# Tuning a minibinder against fission yeast protein C227.19c

The target is uncharacterized protein C227.19c from Schizosaccharomyces pombe.

Target sequence: MMGSMVSNGYLLLFTCWFLFVFGLMTIFNFVEIPLYVDGDVSPIRSYYPCILILTCTVVFFVWLFFNWLGLKYFRHSPSAMRR

Starting binder: SKEEAEELIEEAEEIYQQMQQRAILAIEIVRDEAVFLVEEAIKNGESPEVVVQIITIYQNFVELVEAQNQFNEYQYLLFIEEVLEAAAEEEHN

In silico complex, binder last:
């Protein structure tokens, strides 16, 4: 279990680093991100939306990690009780 | 036993409330950043398209969080139902 936690920490760090690099590339126009607005594509050409996308990505993945821990409890505990 | 079921339900409620609080925090963090970026974009003379893009990104984030919350609620309610069923079976024995 401790080795798994170290591996998970390493994976989380790598994931965050990758998202940071991807966000920087987007800000410098290396990657063009299409955004759907009311069914139309609105290409992002300024860095203001890119900053928000980076924030959303980081917050979402951190939140998903803690959310997954909660869901794991709901999925396994009743089976353990019944067994 | 009935006492064990009540303890599990109380613990599950606490965990679910923490999940809800984290979802609220995530939305609040992104909302505050979106408001800041909208204000900066307007101050620096960015086109209205940039403001719409910022608002759209925020709205998409909220929709993703709400979709996950619906799944969280379903799993929470399923857990509660299973605990109550287990407690009812113990009562018959």
């Amino acid at each position: 279990m401790m080795g798994s936690m170290v591996s998970n920490g390493y994976l989380l760090l790598f994931t965050c680093w990758f998202l940071f690099v991807f966000g920087l590339m987007t800000i410098f126009n290396f990657v063009e991100i299409p955004l759907y607005v009311d069914g139309d594509v609105s290409p992002i050409r300024s860095y203001y939306p890119c900053i928000l996308i980076l924030t959303c990505t980081v917050v979402f993945f951190v939140w998903l990690f803690f959310n997954w821990l909660g869901l794991k409890y709901f999925r396994h505990s009743p089976s353990a009780m019944r067994r | 036993s009935k006492e064990e079921a009540e303890e599990l339900i109380e613990e599950a409620e606490e965990i679910y409330q923490q999940m809800q609080q984290r979802a609220i925090l995530a939305i609040e963090i992104v909302r505050d950043e979106a408001v800041f970026l909208v204000e900066e974009a307007i101050k620096n003379g960015e086109s209205p398209e940039v403001v719409v893009q910022i608002i759209t990104i925020y709205q998409n984030f909220v929709e993703l969080v709400e979709a996950q919350n619906q799944f969280n609620e379903y799993q929470y309610l399923l857990f509660i139902e299973e605990v109550l069923e287990a407690a009812a079976e113990e009562e018959h024995n």

All structures and outcomes here are computed predictions, and none has been tested by experiment.

## The middle of the interface and its flanks

The first step changes binder alanine 23 to serine, and predicted binding is slightly improved. Both side chains rest against target Trp63 from the binder's first helix. Serine adds a hydroxyl with little extra bulk, but no new contact explains the gain. The change is kept.

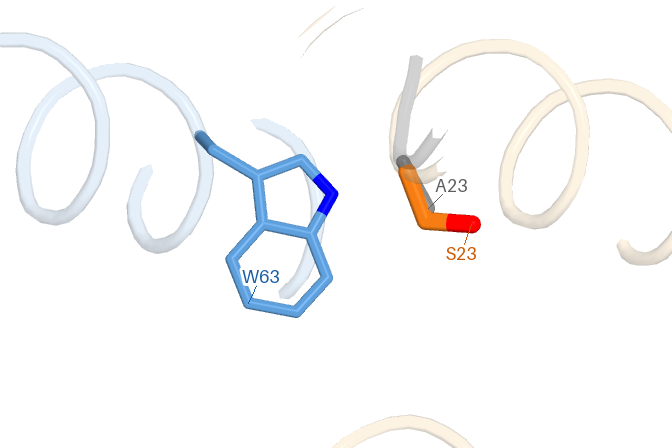
Alanine 23 to serine beside target Trp63, with the old side chain in gray, the new one in orange and the target in blue. In every panel, a dashed line is a polar contact in that particular model; the description keeps to bonds found in a majority of the models.

Changing glutamine 75 to glutamate, in the second helix, is predicted to be neutral. The side chain still touches target Leu71, and its new negative charge forms a salt bridge with target Arg75. The cost of drawing charged groups away from water may cancel that attraction. Glutamine stays.

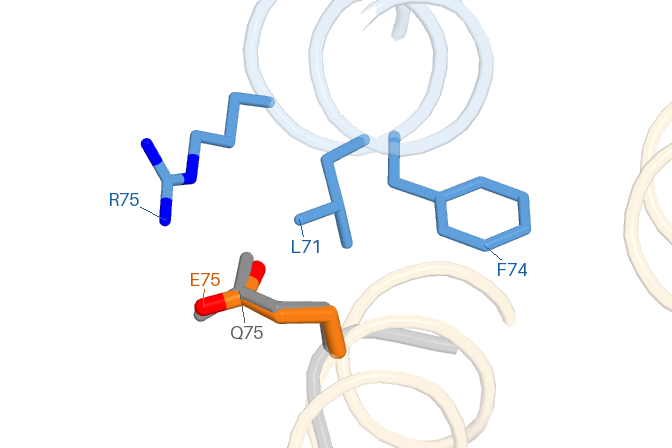
Glutamine 75 to glutamate, with target Leu71, Phe74 and Arg75.

The next step pairs glutamate 46 to tryptophan with asparagine 69 to tyrosine, and the result is less likely to bind, by the model. Beforehand, Glu46 in the binder's loop lies against target Tyr48, while Asn69 in the second helix only grazes target Trp63. With the two aromatic rings added, the binder cannot be placed reliably. Neither change can be blamed alone, and both are dropped.

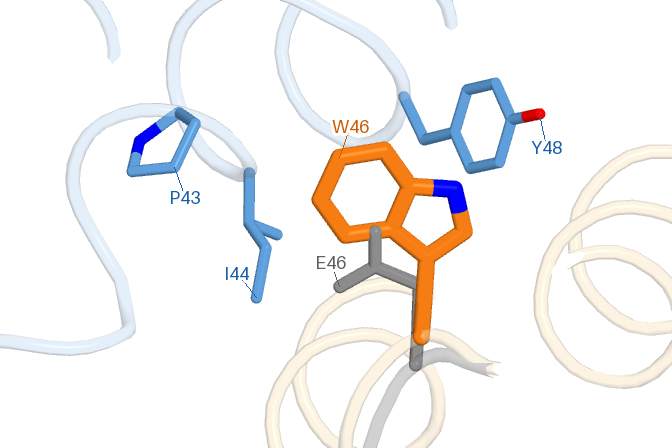
Glutamate 46 to tryptophan, with target Pro43, Ile44 and Tyr48 and the old binder overlaid on the new pose.

Turning arginine 22 to aspartate leaves predicted binding unchanged. The long arginine reaches from the first helix to target Phe66, whereas the short aspartate only brushes target Trp63 and Phe66. That suggests the arginine's contact is dispensable, but with nothing gained, it remains.

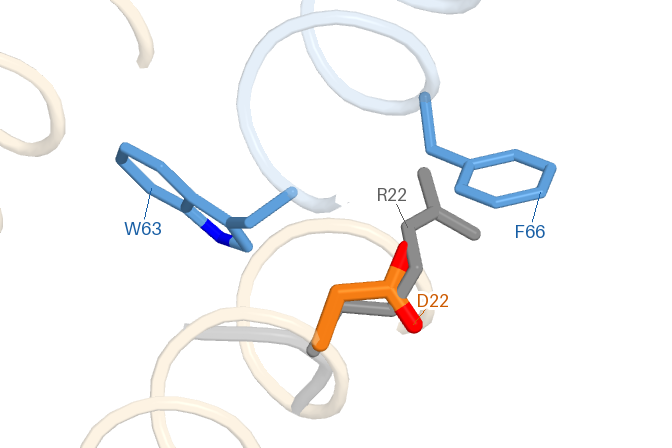
Arginine 22 to aspartate, near target Trp63 and Phe66.

## The binder's N-terminus and the patch around target Phe74

Lysine 2 to glutamate is expected to have no real effect on affinity. Neither residue keeps a lasting contact with the target from this tip of the first helix, which probably explains why reversing the charge matters so little. The binder keeps Lys2.

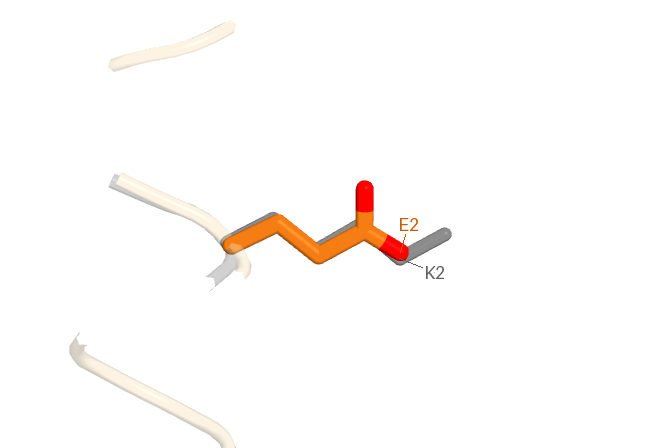
Lysine 2 to glutamate, with the old binder overlaid on the new pose and no target residue close enough to draw.

Alanine 12 to glycine and phenylalanine 71 to tyrosine come together, and the pair is computed to be favorable. Their own contacts hardly change: position 12 in the first helix still skims target Tyr73 and Phe74, and the ring at 71 in the second helix still meets target Leu71.

The differences lie nearby. The backbone of binder Leu8 gains a hydrogen bond to target Tyr73, and binder Tyr16 and Val83 reach target Phe74 and Pro78 respectively, though binder Phe79 leaves target Ser77. This step alone cannot divide the credit, and both changes enter the best design so far.

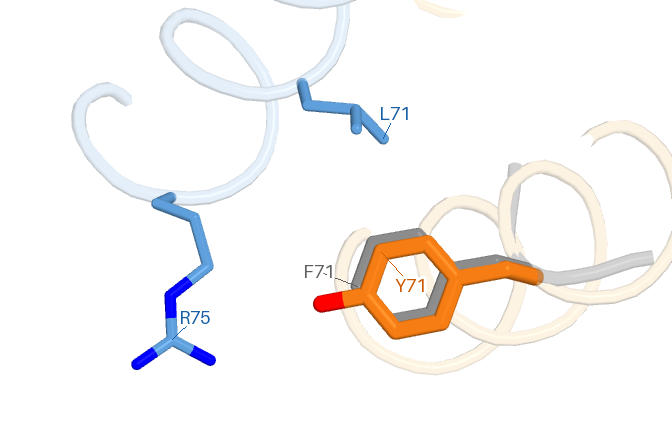
Phenylalanine 71 to tyrosine, with target Leu71 and Arg75.

## The hydrophobic surface around target Leu52

With tyrosine 58 changed to serine, predicted binding stays about the same. Either side chain makes only glancing contact with target Leu52 from the second helix, so the large ring seems to contribute little to the interface. The change is not carried forward.

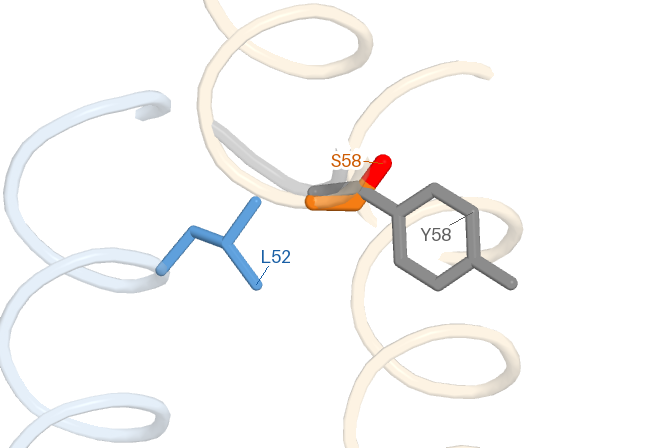
Tyrosine 58 to serine, near target Leu52.

Leucine 37 to histidine is expected to reduce affinity sharply. From the first helix, histidine touches the same target residues as leucine, Ile51 and Leu52, but a polar ring is probably a poor partner for their hydrocarbon side chains. Nearby, binder Glu33 loses target Leu52 and binder Ala41 loses target Tyr48. Leucine stays, a reminder that touching the same partners does not make two residues interchangeable.

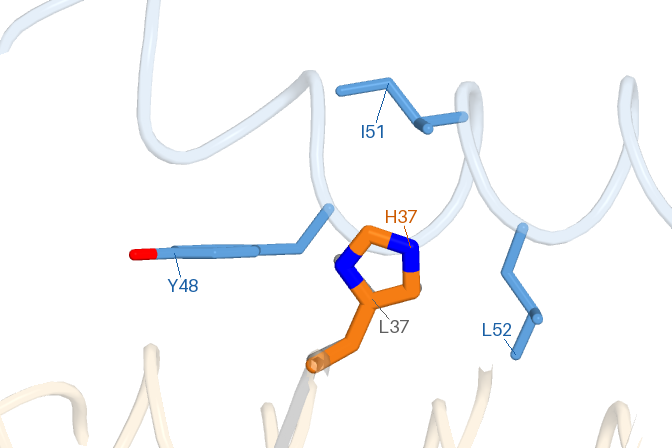
Leucine 37 to histidine, with target Tyr48, Ile51 and Leu52 and the old binder overlaid on the new pose.

In the second helix, isoleucine 57 to phenylalanine is predicted to be deleterious. Isoleucine nestles among target Leu35, Pro49, Leu52 and Ile53. Phenylalanine retains only Ile53 of these and meets target Gly23 and Ile27 instead. Both side chains are hydrophobic, so the likely problem is shape, with the broad ring unable to fit the same site. Isoleucine is retained.

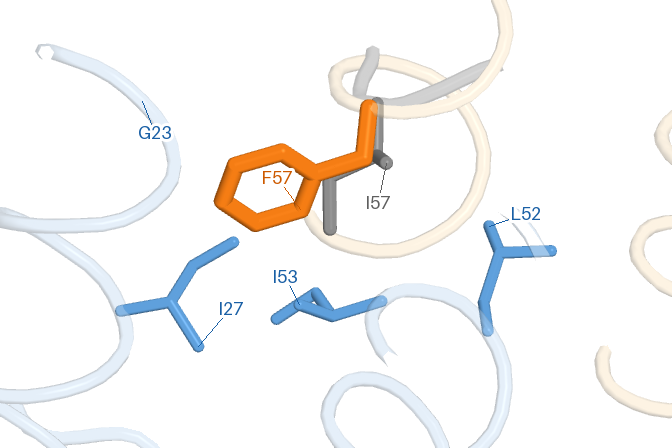
Isoleucine 57 to phenylalanine, with target Gly23, Ile27, Leu52 and Ile53 and the old binder overlaid on the new pose.

## Along the target's aromatic rings

Changing serine 23 to isoleucine reduces predicted binding. The contact with target Trp63 persists, but binder Glu11 loses its hydrogen bond to target Tyr73, and binder Val50 parts from target Tyr48. Such distant effects suggest that the complex settles differently, and the change is discarded.

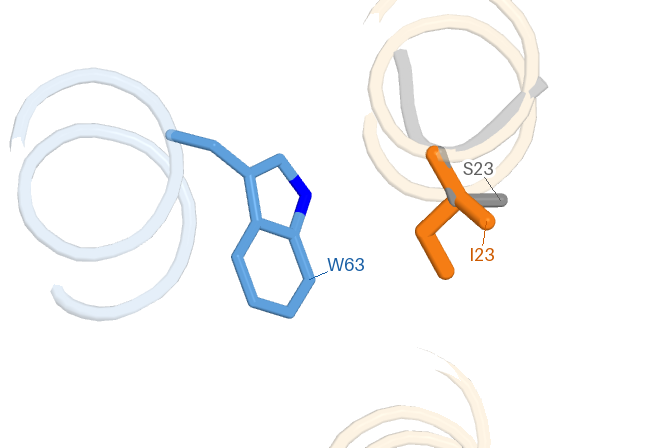
Serine 23 to isoleucine beside target Trp63, with the old binder overlaid on the new pose.

Serine 23 to leucine is computed to be neutral. Leucine also leans on target Trp63, and since it is as large as isoleucine, size alone cannot explain the previous result. The best design so far keeps serine.

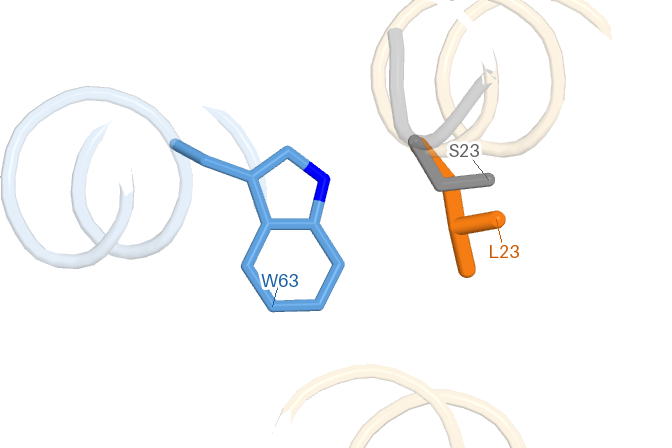
Serine 23 to leucine, beside target Trp63.

Returning glycine 12 to alanine makes the design less likely to bind, by the model. The position remains at the fringe of target Tyr73 and Phe74, yet two contacts that arrived with glycine disappear: the hydrogen bond from binder Leu8's backbone to target Tyr73, and binder Val83 against target Pro78.

Because binder Tyr71 is still present, this step isolates a benefit of glycine, which is kept. Glycine usually destabilizes a helix, but here the missing methyl group may let target Tyr73 approach the binder's backbone.

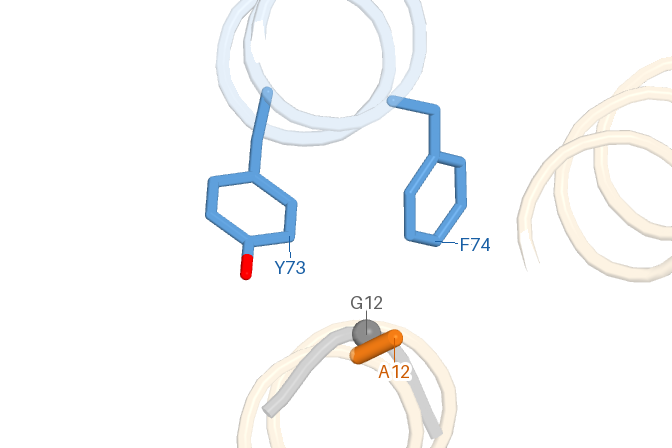
Glycine 12 to alanine, with target Tyr73 and Phe74.

Two first-helix changes, arginine 22 to threonine and glutamate 33 to leucine, are together computed to be unfavorable. Threonine trades the contact with target Phe66 for a hydrogen bond to target Trp63, while leucine keeps glutamate's partners, target Leu52 and Thr55. Between them, binder Ala26 loses touch with target Trp63. Either change could be responsible, and neither is adopted.

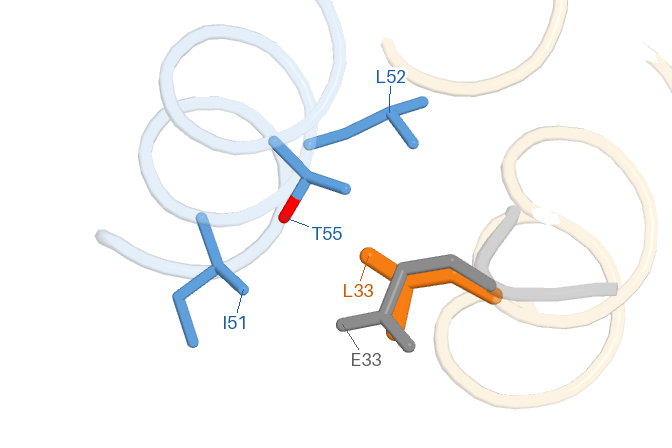
Glutamate 33 to leucine, with target Ile51, Leu52 and Thr55.

Glutamate 40 to alanine, near the end of the first helix, is expected to enhance affinity slightly. Glutamate hardly reaches target Tyr48, whereas alanine sits against it. Binder Asn44 also settles onto that tyrosine, although binder Val50 lets go of it. A small, nonpolar side chain may allow a snugger fit around the ring. Ala40 joins the best design so far.

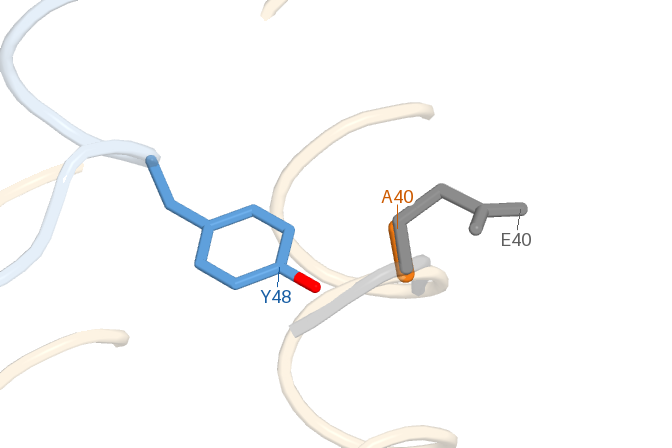
Glutamate 40 to alanine, beside target Tyr48.

When the next step changes arginine 22 to tryptophan, predicted binding is reduced. Tryptophan still contacts target Phe66, but neighboring binder Ser23 switches from packing against target Trp63 to hydrogen bonding with it. Farther away, binder Gln53 loses its hydrogen bond to the backbone of target Ser42. Since aspartate is tolerated here, the rigid, bulky ring may be disturbing the fit. Arginine stays.

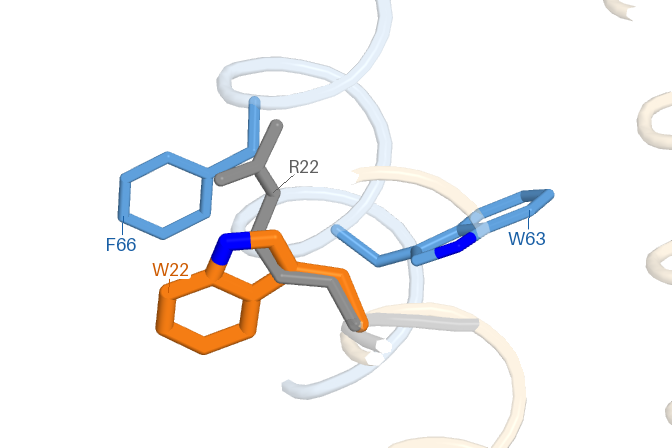
Arginine 22 to tryptophan, with target Trp63 and Phe66.

Serine 23 to valine is predicted to be neutral, so serine remains. Valine touches target Trp63, like every residue tried here. It also branches next to the backbone as isoleucine does, so branching alone does not explain isoleucine's result either. Branching and extra length may matter together, but the contacts do not settle this.

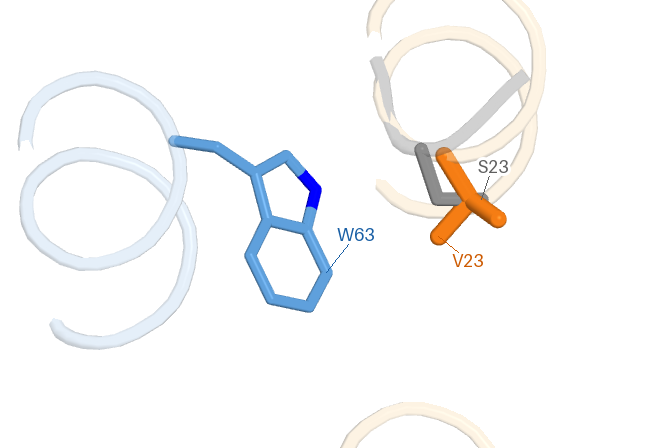
Serine 23 to valine, beside target Trp63.

## The whole interface

The best design overall carries alanine 12 to glycine, alanine 23 to serine, glutamate 40 to alanine and phenylalanine 71 to tyrosine. Its predicted binding is greatly improved over the start, although confidence in the modelled interface is only moderate.

Final binder: SKEEAEELIEEGEEIYQQMQQRSILAIEIVRDEAVFLVEAAIKNGESPEVVVQIITIYQNFVELVEAQNQYNEYQYLLFIEEVLEAAAEEEHN

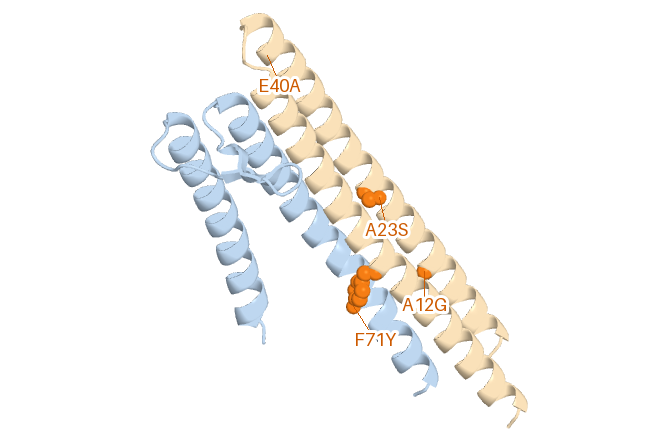
The final complex, with the target in pale blue, the binder in pale orange and side chains that differ from the start as orange spheres.

The predictions favor two binder helices lying along a largely hydrophobic target surface. The clearest preferences are for aliphatic side chains: binder Leu37 against target Ile51 and Leu52, and binder Ile57 among target Leu35, Pro49, Leu52 and Ile53. Binder Ile15, Met19, Phe61 and Phe79 extend the nonpolar face, and binder Gln53 and Asn72 add hydrogen bonds, though no step tests these positions.

Beside the target's aromatic rings, the predictions lean toward small binder residues: glycine at 12 near target Tyr73 and, more mildly, alanine at 40 against target Tyr48. Facing target Trp63, binder position 23 accepts serine, leucine or valine about equally. The changes tried at binder positions 2, 58 and 75 bring no predicted gain, even when a salt bridge forms. What the predictions advise against in the binder is a polar ring at 37, a bulky aromatic at 57 or 22, and isoleucine at 23.